Interviewer: The target is a SnoaL-like domain-containing protein from Trichomeriaceae, with this sequence: MKFLITSLLAAATLTSASPVTRQTIEGFPPNCLSYARAQYIIEREIAYLRKADLADARAAGEELFAADFVQYGDSINSLRGDPVGTLVEPDGATYVNNTLSSPPIRGINSLAMIHNCTHIFWQWQFIGIGGPTAPNTIKGFTLLTVDNTRAEKPVVEQYVEFNSLAWAQNIGYTIEPPAE

The starting minibinder is: MDPDDPDRYRLKLPPAVLTDDSTDDELERLFAAQAVYDQSPNKGRFDEENALTPEQKAELYARIAANRARRAAEGE

Predicted structure:
């Protein structure tokens, strides 16, 4: 008996092999961050920081930040009166608790986002820091590190930098030279 | 001069003005300043004369929570 292979059967199997690889590989370790995944992370961070809905902000923070998350930023250290180089947030749970007990950010403009396989560099503008009559809009940068080896692709580290003097002015702080 | 000297520059908290006439913006500004101060482990850099008392903090946080609830009910 001779087997006849018809081209009709092979065509059905060949057309199904391609459509899945690029559209469904998001979330496969150890993949590079896609633009869509990086955008999603920033959108959830905006919801987290704005806290327009506290339950959603908590859900966003718990989704985004690993248990072993850490945050640095000397702009924050100087605003807090901490030594430069101090660890700002020691873990994800502490960050979420601090953020939820802080004022909501009334508006956030995403000015730029650049990413590679593991990092997102995000330029933002915060509106209404210290209220709508505050003298300064506050622009800044966050460098996010994502752990692609975990299925959830969590954020494990942030560096945050902005103009601490402008922020301090907005919230009514004065920064004074040392007394002589 | 030691760059880690806590007296190199001092942070002065805004005046602790919390009255029945305080606007939502004034309360939010005071809340923002107090939150930064409260979360700082090294309060020695602050000029602390304007730190809120525990009673003032409780009043401030209650008014902020009420304002947030009111804005949420209004669709903000």
């Amino acid at each position: 008996m001779k087997f006849l292979i018809t081209s009709l059967l092979a065509a059905a199997t060949l057309t199904s092999a391609s459509p899945v690889t690029r559209q469904t590989i998001e979330g496969f370790p150890p993949n590079c961050l896609s633009y869509a995944r990086a955008q999603y992370i920033i959108e959830r961070e905006i919801a987290y920081l704005r806290k327009a809905d506290l339950a959603d902000a908590r859900a966003a923070g718990e989704e985004l930040f690993a248990a072993d998350f850490v945050q640095y930023g000397d702009s924050i250290n100087s605003l807090r009166g901490d030594p430069v180089g101090t660890l700002v947030e020691p873990d994800g749970a502490t960050y979420v608790n601090n953020t939820l007990s802080s004022p909501p950010i009334r508006g956030i403009n995403s000015l730029a986002m650049i990413h590679n396989c593991t990092h997102i560099f995000w330029q933002w503008q915060f509106i209404g820091i210290g209220g709508p009559t505050a003298p300064n809009t506050i622009k800044g940068f966050t460098l996010l590190t994502v752990d692609n080896t975990r299925a959830e692709k969590p954020v494990v580290e942030q560096y945050v930098e902005f103009n601490s003097l402008a922020w301090a002015q907005n919230i009514g702080y004065t920064i004074e030279p040392p007394a002589e | 001069m030691d760059p880690d000297d806590p007296d190199r520059y001092r942070l002065k908290l805004p005046p602790a003005v919390l009255t029945d006439d305080s606007t939502d913006d004034e309360l939010e500004r005071l809340f923002a300043a107090q939150a930064v101060y409260d979360q700082s482990p090294n309060k020695g850099r602050f000029d602390e004369e304007n730190a809120l008392t525990p009673e003032q903090k409780a009043e401030l946080y209650a008014r902020i929570a009420a304002n947030r609830a009111r804005r949420a009910a209004e669709g903000e």

Designer: All structures and outcomes here are computed predictions, not measurements.

Interviewer: The first round puts aspartate in place of Lys12 and histidine in place of Leu13. What do those binder residues touch?

Designer: Lys12, in the first strand, pairs backbones with the target's Thr174, and Leu13 rests against its Tyr173. The mutations are predicted to weaken binding, and the variant cannot be reliably placed. Aspartate, a poor strand former, may disturb the pairing.

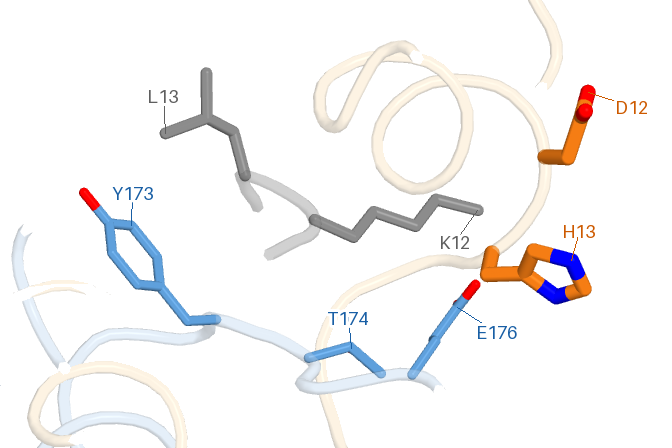
Aspartate 12 and histidine 13 are overlaid on the earlier pose near Tyr173, Thr174 and Glu176, with old side chains gray, new ones orange and target residues blue. In every panel, a dashed line is a polar contact in that particular model; the text counts only contacts that most of the models share.

Interviewer: What about lysine in place of Arg10, glutamate in place of Leu11 and lysine in place of Arg45?

Designer: Arg10 pairs backbones with the target's Glu176, Leu11 meets its Leu79 and Ile175, and Arg45 its Gly81. This set is predicted to destabilize the complex, leaving the pose uncertain. A charge beside those hydrophobic residues is a plausible cause.

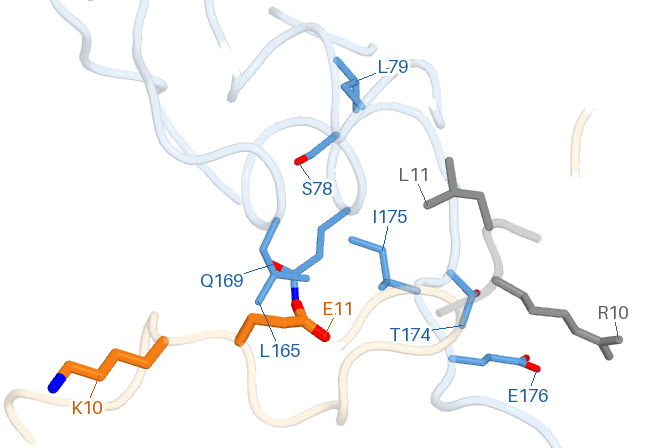
Glutamate 11 and lysine 10 are overlaid on the earlier pose near target Leu79, Ile175 and Glu176.

Interviewer: And asparagine in place of Arg8, with phenylalanine in place of Pro41?

Designer: Both sit in loops, Arg8 grazing the target's Pro177 and Pro178, and Pro41 touching its Asp82. The pair is predicted to weaken binding. No dependable pose emerges to explain why.

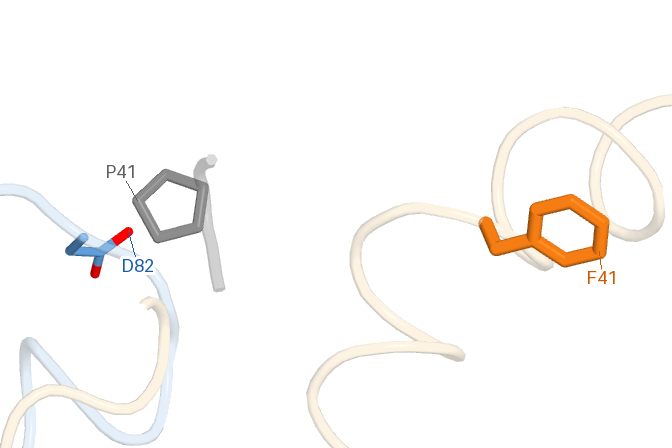
Phenylalanine 41 is overlaid on the earlier pose beside target Asp82.

Interviewer: Next come alanine in place of Arg8, lysine in place of Arg29 and lysine in place of Pro41.

Designer: Arg29, in the first helix, hydrogen-bonds to the target's Gly130 and Thr133 and touches Ile171; the other two are as just described. This combination is predicted to strengthen binding greatly and becomes the current lead. Ala8 remains peripheral, and Lys29 keeps only Ile171. Lys41 hydrogen-bonds through its backbone to the target's Asp82 and also bonds to the Leu87 backbone. That may anchor the loop, though no mutation is isolated.

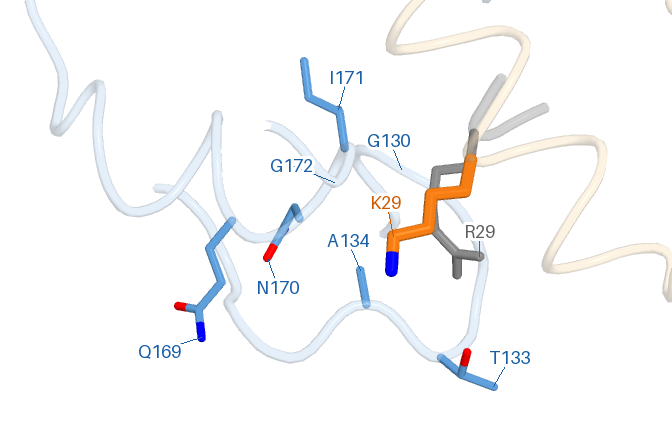
Lysine replaces Arg29 near target Gly130, Thr133 and Ile171.

Interviewer: How about tryptophan in place of Leu11 and tyrosine in place of Glu28?

Designer: Leu11 now only skims the target around Leu79 and Ile175, while Glu28 in the helix forms a salt bridge with its Arg106. The change is predicted to destabilize the complex severely, with no trustworthy placement. Tyrosine cannot keep the charge pair, and tryptophan may crowd the strand.

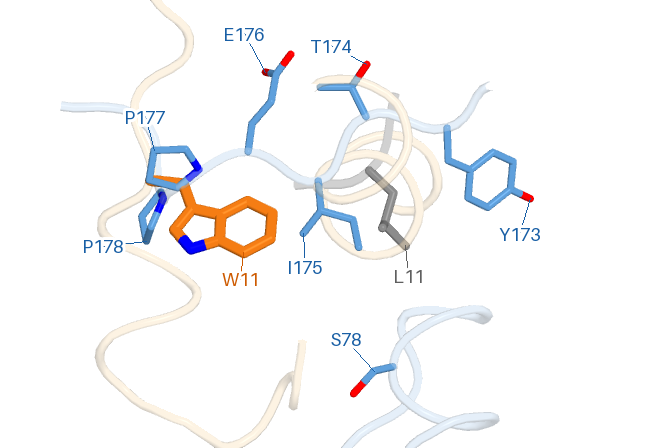
Tryptophan 11 is overlaid on the earlier pose near target Ser78 and Ile175.

Interviewer: Then asparagine in place of Arg10 and glutamine in place of Phe46?

Designer: Arg10 pairs with the target's Glu176, and Phe46, in a loop, lies against its Arg80 and Tyr173. Predicted binding weakens sharply, and the pose is unresolved. Losing the aromatic ring or loosening the strand could each explain it.

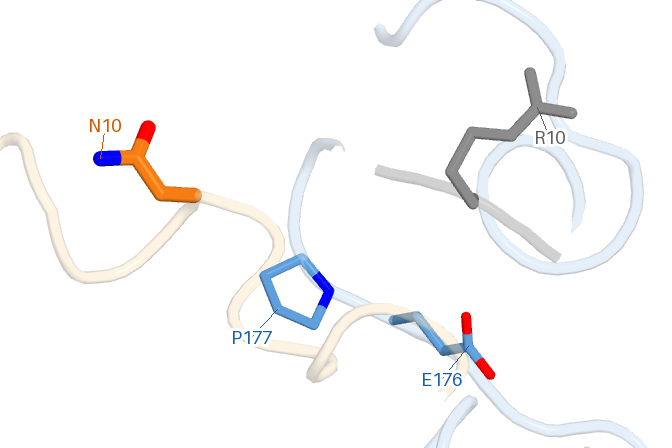
Asparagine 10 is overlaid on the earlier pose beside target Glu176 and Pro177.

Interviewer: What happens with glutamate in place of Leu13 and valine in place of Phe31?

Designer: Leu13 touches the target's Tyr173, and Phe31, in the helix, its Pro103. These mutations are predicted to weaken binding. Both contacts persist, but the binder's Val36 loses Ile171 and its Gln39 loses a bond to Ser102. The replacements probably offer those rings less nonpolar surface.

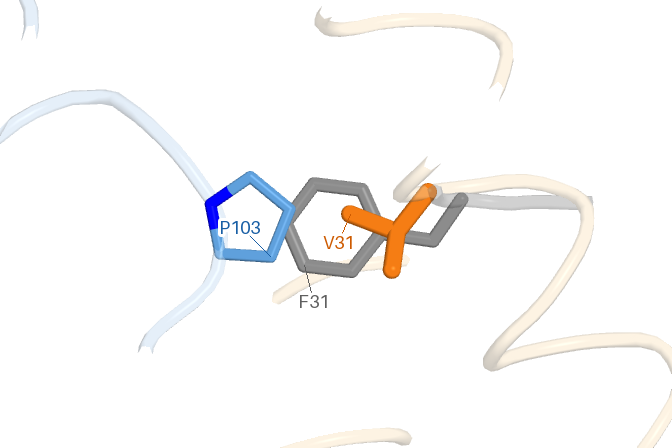
Valine replaces Phe31 beside target Pro103.

Interviewer: Consider isoleucine in place of Ala8, glycine in place of Lys12 and glutamate in place of Asp25.

Designer: Ala8 is peripheral, Lys12 pairs with the target's Thr174 and touches Glu176, and Asp25 in the helix hydrogen-bonds to its Thr133. The trio is predicted to destabilize the complex greatly. The pose is unclear, but flexible glycine may unsettle the strand.

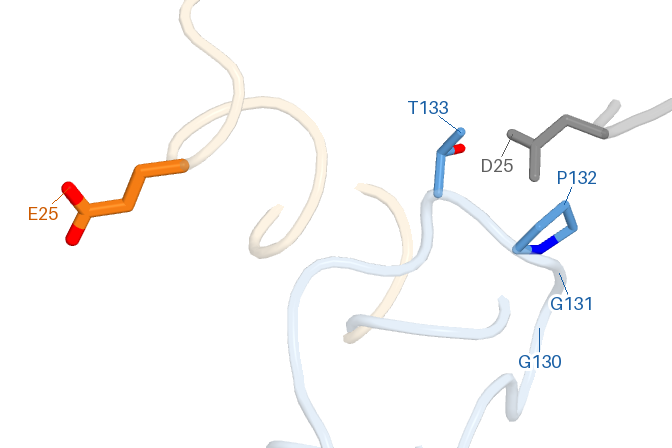
Glutamate 25 is overlaid on the earlier pose near target Pro132 and Thr133.

Interviewer: And leucine in place of Asp7, with tryptophan in place of Lys12?

Designer: Asp7, in a loop, just brushes the target's Pro178, while Lys12 lies against its Glu176. Binding is predicted to weaken greatly, without a settled pose. Every replacement for Lys12 so far removes a positive charge near that glutamate, a possible common cause.

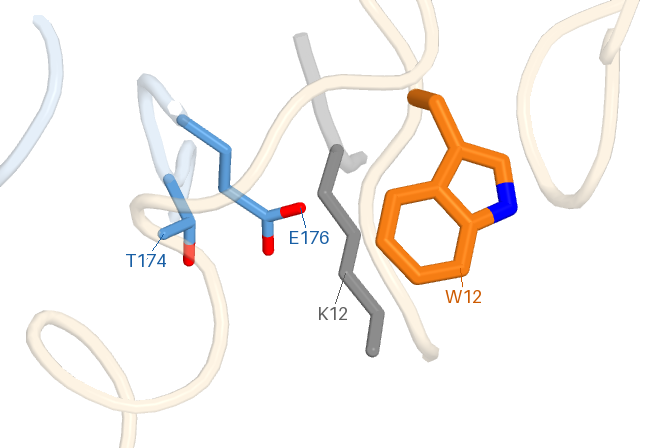
Tryptophan 12 is overlaid on the earlier pose beside target Thr174 and Glu176.

Interviewer: What of proline in place of Lys41 and tyrosine in place of Asn42?

Designer: Both loop residues hydrogen-bond to the target's Asp82 through their backbones; Lys41 also bonds to its Leu87, and Asn42 to its Gly81. The pair is predicted to destabilize the complex markedly, and placement is unreliable. Proline lacks a backbone NH, and tyrosine may not reproduce asparagine's short reach.

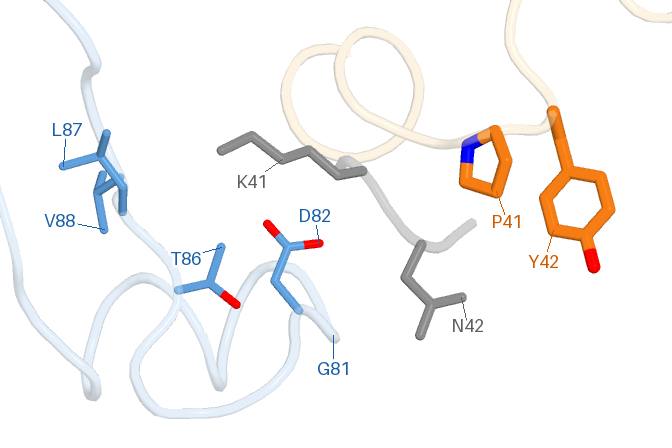
Proline 41 and tyrosine 42 are overlaid on the earlier pose near target Gly81, Asp82 and Leu87.

Interviewer: Now take histidine in place of Pro14, leucine in place of Val36 and serine in place of Gln39.

Designer: Pro14, just past the strand, rests on the target's Gly172 and Tyr173. In the helix, Val36 meets its Leu79, Arg80, Ile171 and Tyr173, and Gln39 bonds to its Arg80 and Ser102. The set is predicted to weaken binding greatly. Leu36 keeps the same neighbors, but His14 leaves Tyr173 and Ser39 retains only the Arg80 bond. Losing proline's fit may contribute.

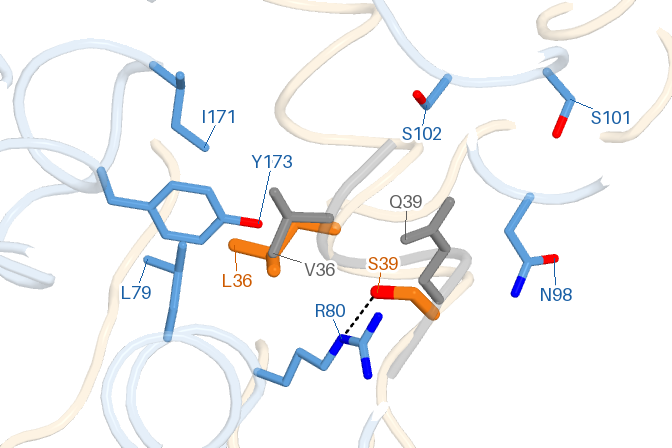
Leucine 36 and serine 39 are shown near target Leu79, Arg80, Ser102 and Tyr173.

Interviewer: How do lysine in place of Leu13, valine in place of Ala35 and phenylalanine in place of Tyr37 fare?

Designer: Leu13 touches the target's Tyr173, to which Tyr37 in the helix hydrogen-bonds, and Ala35 meets its Pro103. The change is predicted to destabilize the complex. Lys13 keeps its contact and Val35 adds Ser102, but Phe37 hardly reaches Tyr173. The lost hydrogen bond may matter.

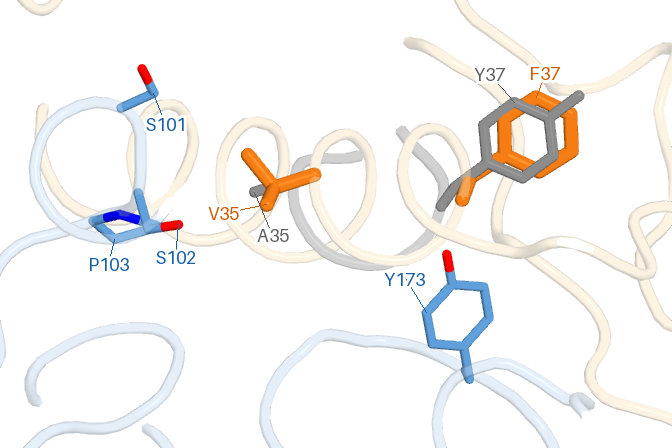
Valine 35 and phenylalanine 37 are shown near target Ser102, Pro103 and Tyr173.

Interviewer: What about glycine in place of Ala8 and proline in place of both Gln39 and Lys41?

Designer: Ala8 is peripheral, Gln39 bonds to the target's Arg80 and Ser102, and Lys41 to its Asp82 and Leu87. Predicted binding weakens drastically, with no credible pose. Prolines would remove hydrogen-bond donors and might distort the helix end.

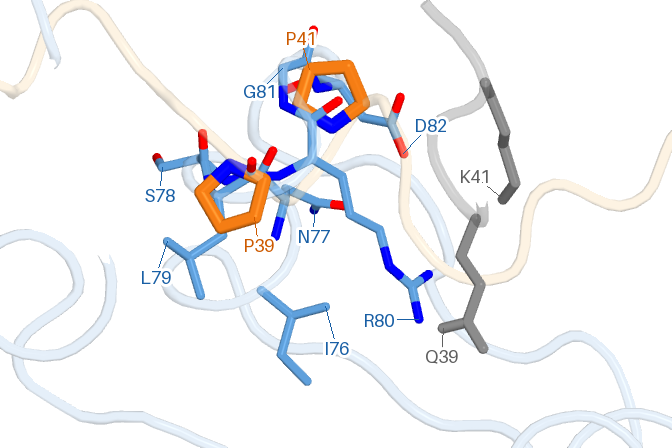
Prolines 39 and 41 are overlaid on the earlier pose near target Arg80, Gly81 and Asp82.

Interviewer: And threonine in place of Lys12, with isoleucine in place of both Asp25 and Lys41?

Designer: These residues bond to the target's Thr174, Thr133 and Asp82, respectively. The mutations are predicted to destabilize the complex greatly. The pose is undetermined, but both lysines sit beside acidic target residues, so losing their charges may hurt.

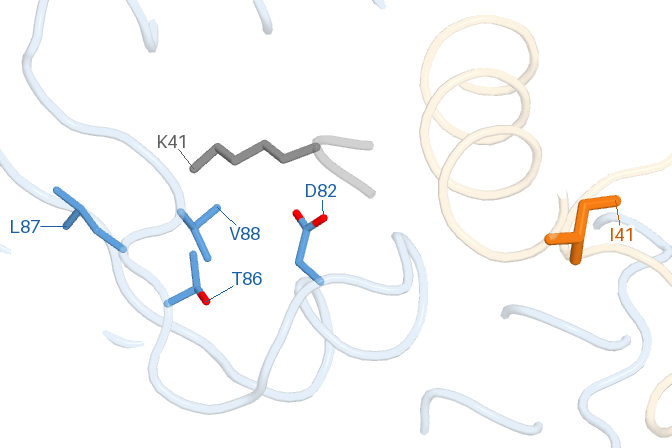
Isoleucine 41 is overlaid on the earlier pose near target Asp82, Thr86 and Leu87.

Interviewer: Next are asparagine in place of Ala35 and threonine in place of Val36.

Designer: Ala35 touches the target's Pro103, and Val36 its Leu79, Arg80, Ile171 and Tyr173. This pair is predicted to strengthen binding and becomes the current lead. Asn35 adds Ser102, while Thr36, similar in shape to valine, keeps all but Arg80. The binder's Asp25 and Gln39 each lose a hydrogen bond, so the contacts don't readily explain the gain.

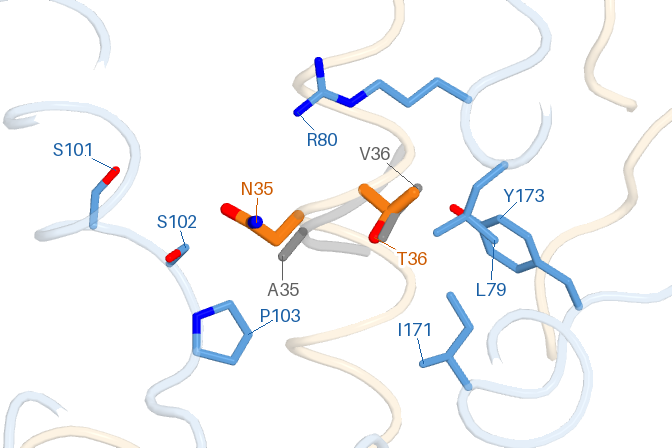
Asparagine 35 and threonine 36 are shown near target Leu79, Ser102, Pro103 and Tyr173.

Interviewer: Then tyrosine in place of both Phe31 and Gln34?

Designer: Phe31 lies against the target's Ser102 and Pro103, while Gln34, in the same helix, has no lasting target contact. The mutations are predicted to stabilize the complex, and both carry into the current lead. Tyr31 keeps those contacts and adds a hydrogen bond to the target's Ser101 backbone. Tyr34 still makes no steady contact, so the new bond is the likelier cause, though it isn't isolated.

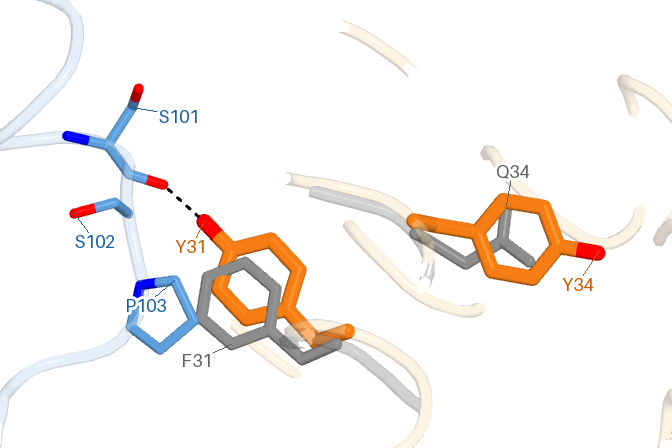
Tyrosines 31 and 34 are shown with target Ser101, Ser102 and Pro103.

Interviewer: And leucine in place of Pro14, with glutamine in place of Asn42?

Designer: Pro14 rests on the target's Gly172 and Tyr173, and Asn42 bonds to its Gly81 and Asp82. The pair is predicted to weaken binding greatly. Leu14 gains a backbone bond to Gly172, while Gln42 keeps Asp82 and touches Pro83 but loses the Gly81 bond. Proline's rigidity and asparagine's shorter length may fit better.

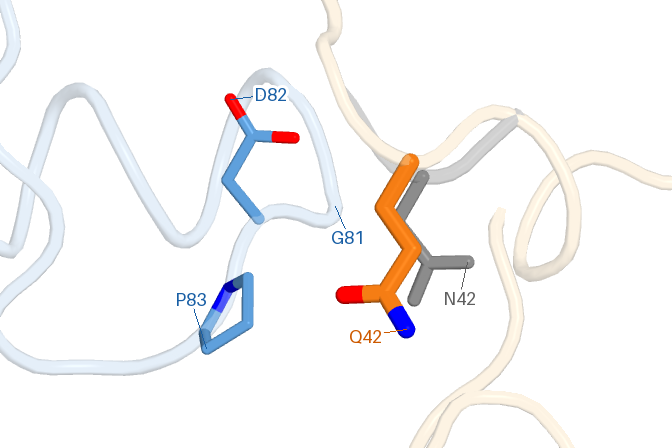
Glutamine replaces Asn42 near target Gly81, Asp82 and Pro83.

Interviewer: Which design comes out best overall?

Designer: The one carrying Ala8, Lys29, Tyr31, Tyr34, Asn35, Thr36 and Lys41, which is predicted to bind far more strongly than the start: MDPDDPDAYRLKLPPAVLTDDSTDDELEKLYAAYNTYDQSKNKGRFDEENALTPEQKAELYARIAANRARRAAEGE

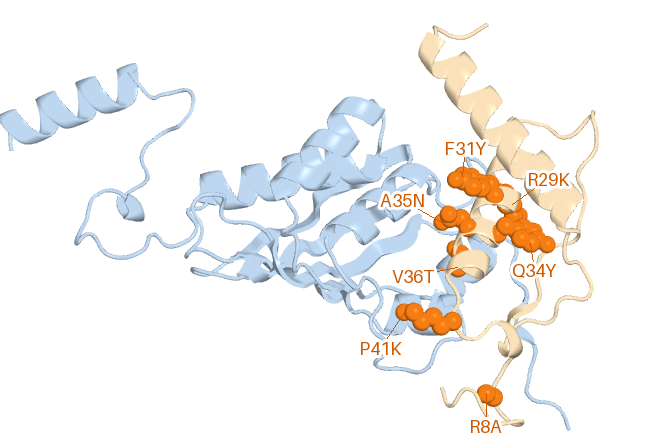
The final complex shows the target in pale blue, the binder in pale orange and side chains differing from the start as orange spheres.

Interviewer: What does this target want from a binder?

Designer: The predictions favor a strand pairing with the target's Thr174 and Glu176 through binder positions 10 and 12, with lysine at 12. Around the target's Tyr173, they favor the binder's Leu13, Pro14, Tyr37 and Phe46, plus compact threonine at 36. Tyrosine at 31 suits the target's Ser101 to Pro103, with asparagine at 35 alongside. The binder's Gln39, Ser40, Lys41 and Asn42 supply hydrogen bonds to the target's Arg80 to Asp82.

They disfavor charge or bulk at binder position 11, charge at 13, proline at 39 or 41, and replacing Lys12, Pro14 or Asn42. Since mutations always come in groups, each single-position preference remains an inference.